The starting design was a 72-residue minibinder, and modelling could not settle how it sat against its target, a lipopolysaccharide assembly protein from Hydrogenivirga (possibly just one domain of it). All structures and binding changes described here were computed, and none was checked by measurement.

Target: MRVIPLALALYFSLVFSEPFCIKGVENDTREPYLNYALLKTVEKAVLEIGGELRCEGDAKGILIRIKNFKETPIAYTPQQRVSSYNLNLSFEVVVGDRSFSLSGVVPYSLVSGGLGDIPRRRAIDDLLDKIYLDLLQNLRR

Starting design: QYDIEEMAREVLDEYLKYEPDVSEDDEDYIFDEAKDYIEFALRYNAEEIIEYFFPNNEYVRELLRELIRRAQ

Each trial mutated the parent, meaning the best binder design up to that point.

## Trial 1: position 37

With Y to R at position 37, in the binder's second helix, predicted binding trailed the parent's. Neither design could be placed reliably, so contacts offered no explanation. The parent was kept.

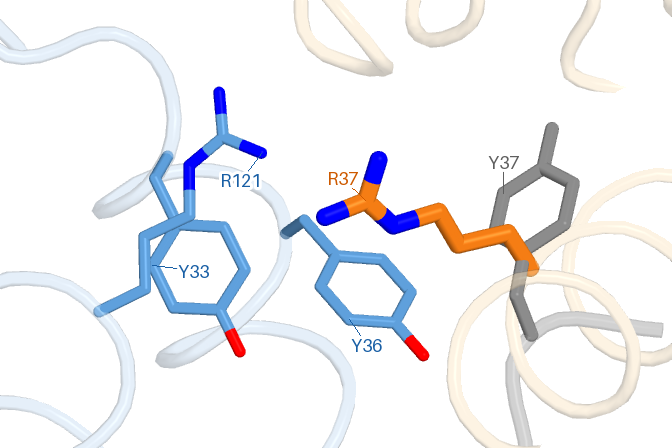
Y to R at position 37 with target Y33, Y36 and R121; the old side chain is gray, the new one orange and the target's residues blue. Dashes in these pictures mark polar contacts in a single prediction; the text counts only contacts that most of the models share.

## Trial 2: positions 14, 52 and 56

E to A at position 14, Y to D at 52 and N to Y at 56 were predicted to make the binder stick more tightly. A defined pose emerged. Binder D52, in the third helix, rested against target P32 and hydrogen-bonded to target N35, while the loop residue Y56 lay against target D117. Binder A14 made no lasting contact. Credit could not be divided, and all three mutations were carried forward.

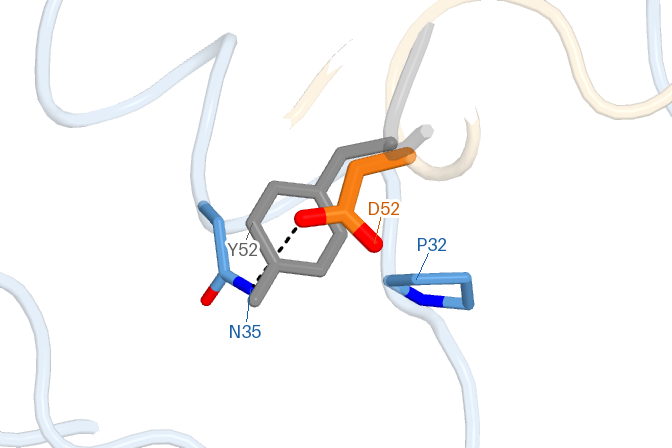
Y to D at position 52 with target P32 and N35.

## Trial 3: positions 15, 33 and 43

Following Y to L at position 15, E to Q at 33 and R to A at 43, the modelled complex was less stable. Binder Y15 had touched target I118. Binder E33 had hydrogen-bonded to target Y33 and formed a salt bridge with target K40, despite the like charge of target D125 nearby. Binder R43 had paired with target E43. Removing these charges may have cost the variant its defined pose, and it was dropped.

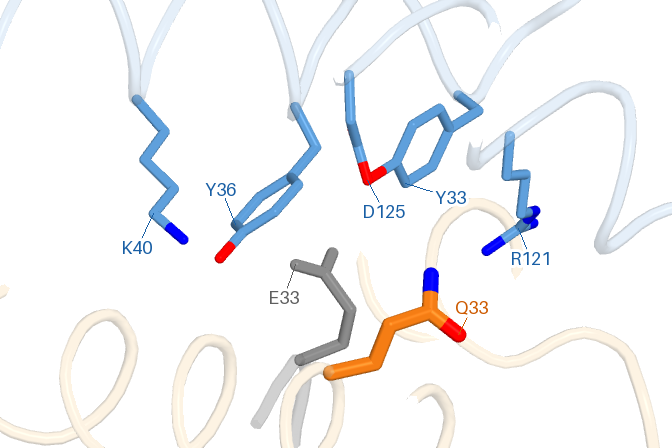
E to Q at position 33 with target Y33, Y36, K40, R121 and D125.

## Trial 4: positions 19, 26 and 44

E to R at position 19, D to L at 26 and Y to E at 44 were worth a look, because they greatly impaired predicted binding. Binder E19 had only grazed target L115, but D26 had touched target I118 and formed a salt bridge with target R122. Binder Y44 had lain against and hydrogen-bonded to target E43, which a glutamate might repel. No reliable pose remained, and the parent stood.

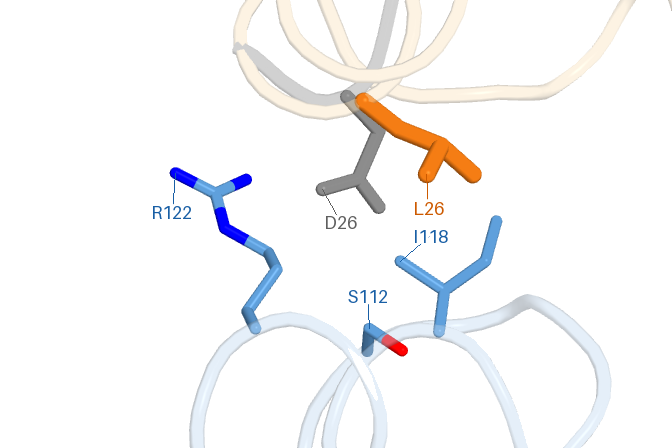
D to L at position 26 with target S112, I118 and R122, the variant laid onto the parent's pose.

## Trial 5: positions 30, 44 and 53

I to V at position 30, Y to N at 44 and F to P at 53 probably left the binder holding far less tightly, by prediction. The first two shortened side chains that had reached target I118 and E43, respectively. Binder F53 had met target Y36 and made a backbone hydrogen bond with target R121, and proline could have distorted its helix. The variant lacked a settled pose and was discarded.

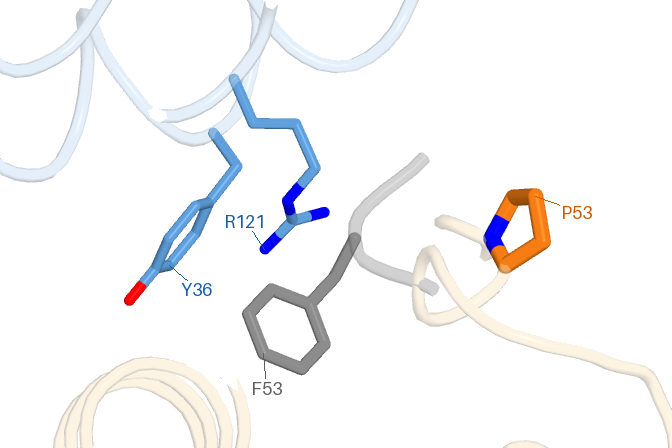
F to P at position 53 with target Y36 and R121, the variant laid onto the parent's pose.

## Trial 6: positions 19, 52 and 55

With E to W at position 19, D to L at 52 and P to W at 55, predicted binding fell far below the parent's. Leucine could not repeat binder D52's hydrogen bond to target N35. The tryptophans added bulk where binder loops had only brushed target L115, D117 and R121. The pose became uncertain, and the parent was retained.

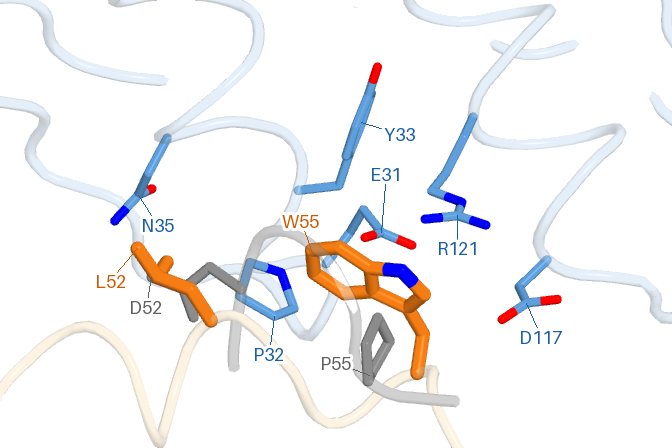
P to W at position 55 and D to L at 52 with target E31, P32, Y33, N35, D117 and R121.

## Trial 7: positions 29 and 40

Put simply, Y to L at position 29 and F to Y at 40 made the modelled binder stick much less tightly. Binder Y29 had lain against target I118 and R122 and hydrogen-bonded to target D125. Binder F40 had nestled among target Y36, L39 and E43. Losing one hydroxyl or crowding in another could explain why no clear pose survived. Neither mutation was kept.

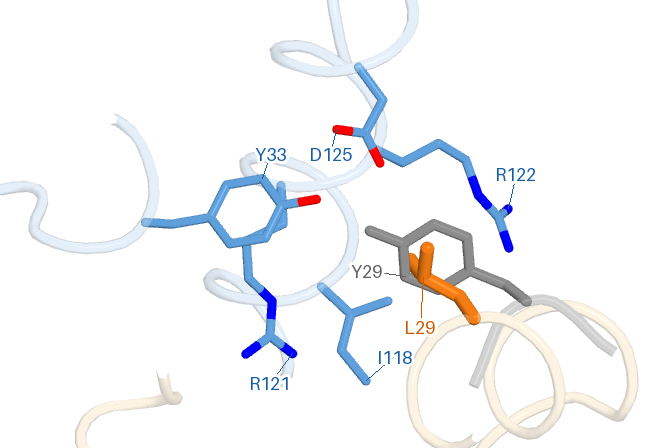
Y to L at position 29 with target Y33, I118, R121, R122 and D125.

## Trial 8: position 37

Following Y to F at position 37, the complex was predicted to be more stable. The binder's ring still rested on target Y36, although a backbone hydrogen bond to that residue disappeared. The contacts did not explain the gain, but together with the earlier arginine result, it suggested a preference for a nonpolar ring. This variant became the parent.

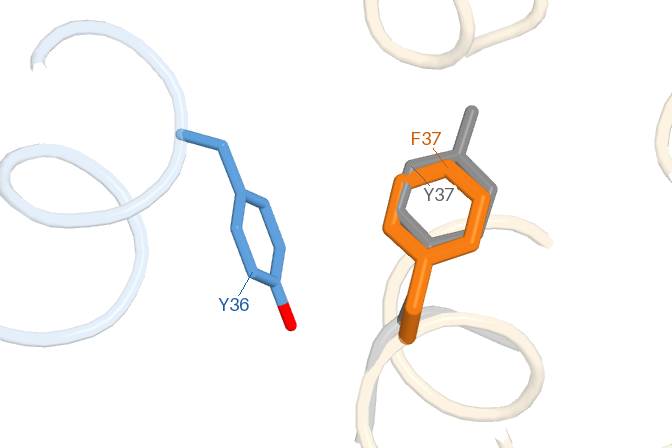
Y to F at position 37 with target Y36.

## Trial 9: position 26

D to L at position 26, now alone, deserved attention because it sharply weakened predicted binding. The leucine still touched target R122 but gave up the salt bridge and the contact with target I118. Binder F40 gained a contact with target K40, while hydrogen bonds to target Y33 and N35 and binder I49's contact with target Y36 vanished. The charge pair apparently helped align the whole interface, and D26 stayed.

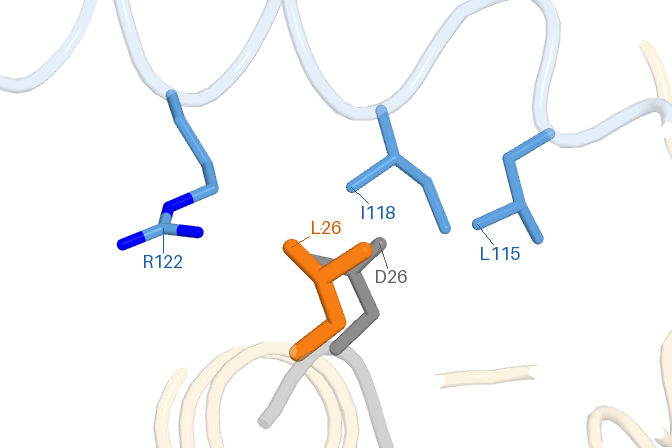
D to L at position 26 with target L115, I118 and R122.

## Trial 10: positions 29, 44 and 56

Y to H at position 29, Y to F at 44 and Y to M at 56 probably loosened binding greatly, judging by the model. These binder tyrosines had hydrogen-bonded to target D125, E43 and E31, respectively. Hydroxyls make good partners for carboxylates, and removing them may have left the binder without a firm pose. The parent stood.

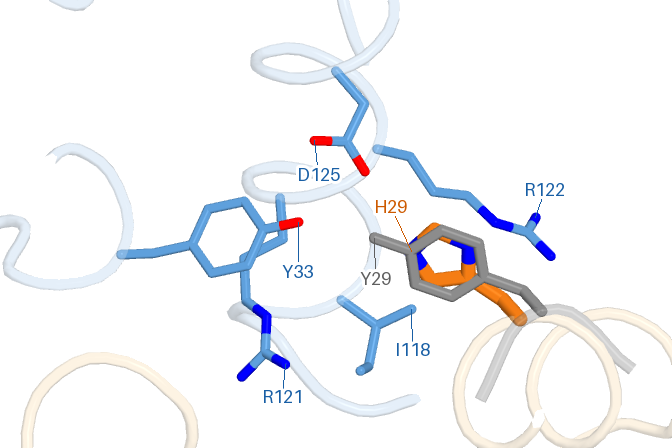
Y to H at position 29 with target Y33, I118, R121, R122 and D125.

## Trial 11: positions 33 and 56

Computed binding with E to W at position 33 and Y to H at 56 lagged far behind the parent's. Tryptophan could not replace binder E33's salt bridge to target K40, and histidine may have been too short to reach target E31 and D117 as Y56 had. The variant could not be placed reliably and was dropped.

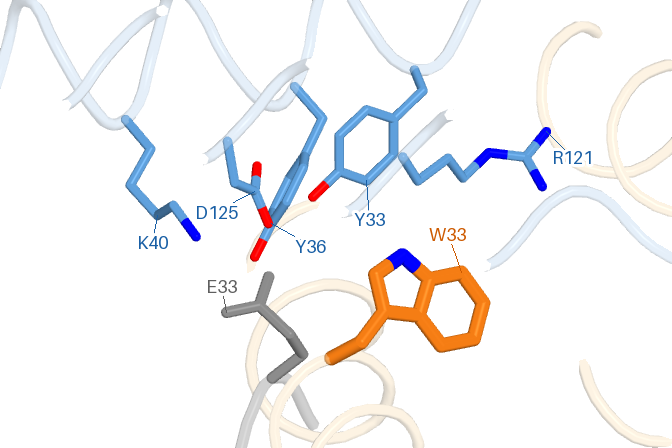
E to W at position 33 with target Y33, Y36, K40, R121 and D125.

## Trial 12: positions 19, 46 and 72

E to D at position 19, A to M at 46 and Q to M at 72 were expected to make the binder stick more tightly. Binder E19 had touched target L115; the shorter D19 also met target G114 and hydrogen-bonded to the L115 backbone, a plausible though unisolated source of the gain. Binder M46 grazed target L39, and M72 made no lasting contact. Binder Y56 gained a hydrogen bond to target R30's backbone, while E33 lost its bond to target Y33. All three mutations were carried forward.

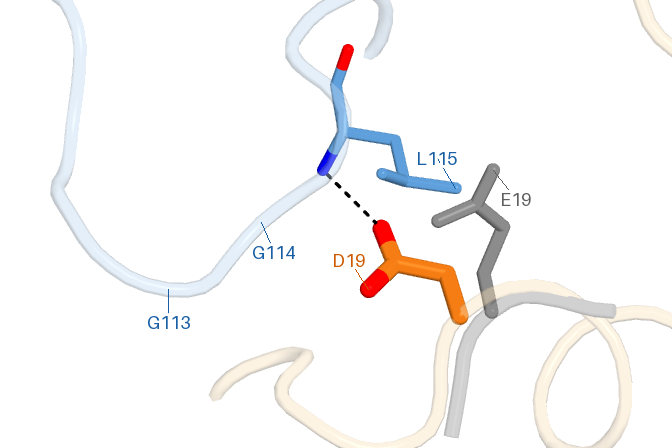
E to D at position 19 with target G113, G114 and L115.

## Trial 13: positions 19, 21 and 29

After D to I at position 19, D to N at 21 and Y to E at 29, the modelled complex was far less stable. Binder D21 had touched target G113. Isoleucine's side chain could not repeat D19's hydrogen bond, and binder E29 would have brought a like charge toward target D125. No dependable pose was found, and the parent remained.

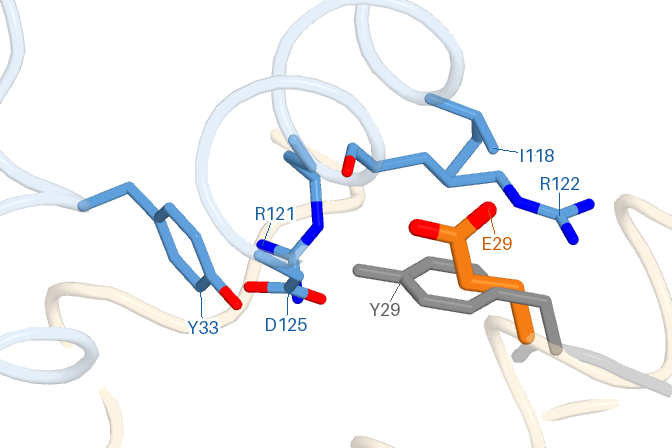
Y to E at position 29 with target Y33, I118, R121, R122 and D125, the variant laid onto the parent's pose.

## Trial 14: positions 25, 29 and 33

D to G at position 25, Y to F at 29 and E to Q at 33 merited a look, since they severely impaired predicted binding. In order, they removed the groups that had formed a salt bridge with target R122, a hydrogen bond with target D125 and a salt bridge with target K40. Keeping the ring at binder position 29 did not preserve the pose, and the variant was set aside.

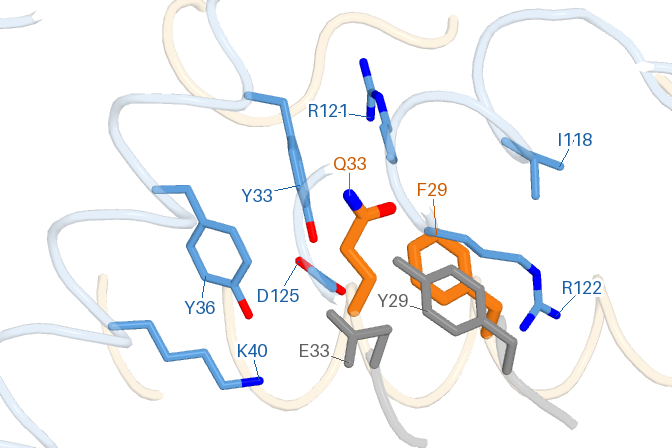
Y to F at position 29 and E to Q at 33 with target Y33, Y36, K40, I118, R121, R122 and D125.

## Trial 15: position 40

F to L at position 40 probably left the binder much more loosely bound, according to the prediction. The leucine still met target Y36 and K40 but no longer reached target L39 and E43, suggesting that this patch needed the broad ring. Binder D36 gained a contact with target K40, but I49 lost target Y36 and Y56 lost its bond to target R30. Binder F40 was retained.

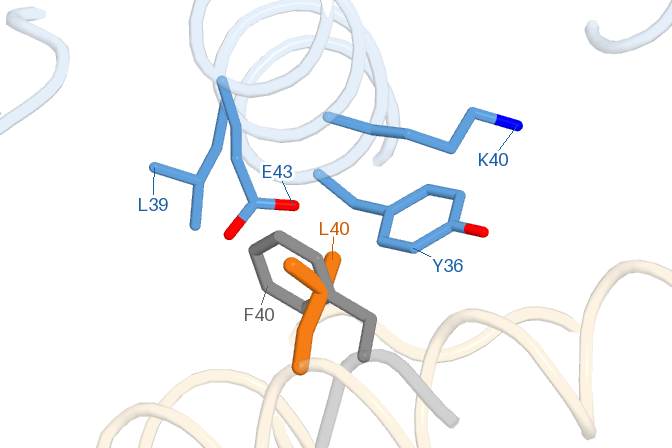
F to L at position 40 with target Y36, L39, K40 and E43.

## Trial 16: position 29

With Y to H at position 29 alone, predicted binding fell far short of the parent's. This mutation was enough to unsettle the pose. The smaller, more polar ring presumably could not both cover target I118 and R122 and reach target D125, so the tyrosine stayed.

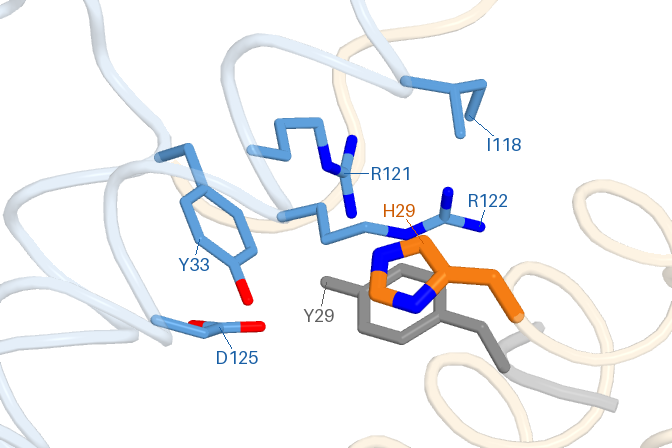
Y to H at position 29 with target Y33, I118, R121, R122 and D125.

## Trial 17: positions 30 and 60

In short, I to L at position 30 and V to A at 60 tightened predicted binding. Binder L30 kept the contact with target I118, while position 60 had no lasting contact before or after. Binder V22 now also met target I118, I49 reached target N35, and E33 regained its hydrogen bond to target Y33. Either mutation may have let the helices seat better, and both were carried forward.

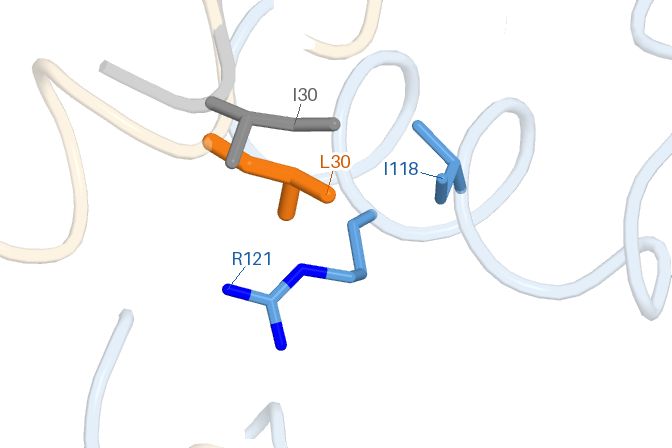
I to L at position 30 with target I118 and R121.

## Trial 18: positions 21 and 58

Following D to G at position 21 and E to G at 58, the modelled complex was about equally stable. Binder D21's contact with target G113 became a light brush against G113 and G114, and position 58 made no lasting contact either way. Both side chains seemed dispensable, but the parent was kept.

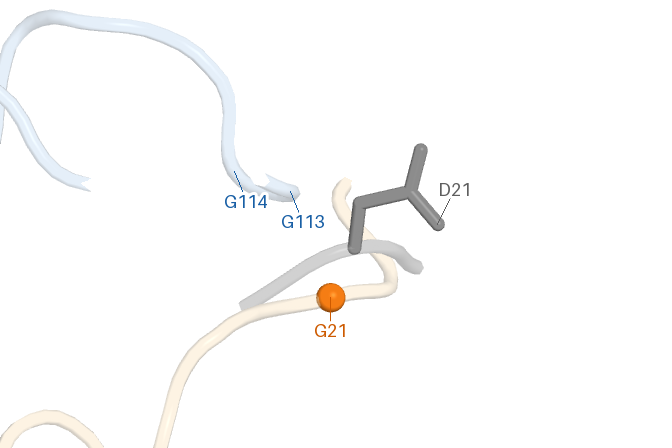
D to G at position 21 with target G113 and G114.

## What the predictions favored

The best design came from trial 17, with a well-defined modelled interface and far better predicted binding than the start.

Final design: QYDIEEMAREVLDAYLKYDPDVSEDDEDYLFDEAKDFIEFALRYNMEEIIEDFFPYNEYARELLRELIRRAM

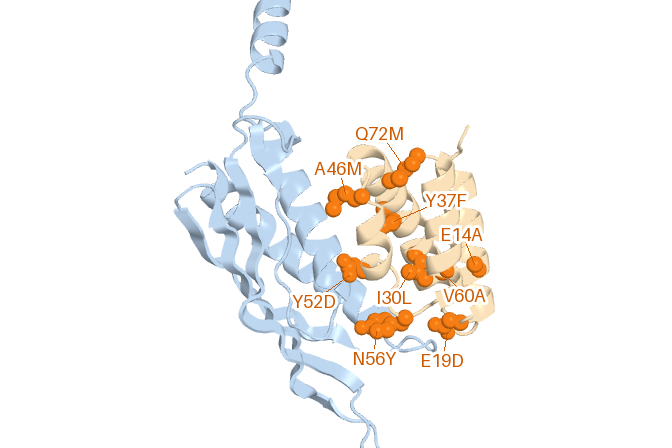
The whole final complex, with the target pale blue, the binder pale orange and side chains that differ from the start as orange spheres.

The predictions favored a binder whose second helix spanned two target patches. At the first, binder Y15, V22, Y29 and L30 gathered around target I118, while the acidic D25 and D26 paired with target R122 and Y29 hydrogen-bonded to target D125. At the second, the nonpolar rings of binder F37, F40 and F53, along with I49, covered target Y36.

Polar side chains completed the interface: binder E33 with target Y33 and K40, binder R43 and Y44 with target E43, D19 with the target's L115 backbone, D52 with target N35, and Y56 with target E31. These were mutated only in combinations, so their individual importance stayed uncertain.

Single mutations gave the clearest predicted preferences: aspartate at binder position 26, tyrosine at 29, and phenylalanine at 37 and 40. The changes to avoid were trading the charge at 26 for a hydrophobic side chain, shrinking the ring at 29, and replacing the ring at 37 with arginine or the ring at 40 with leucine.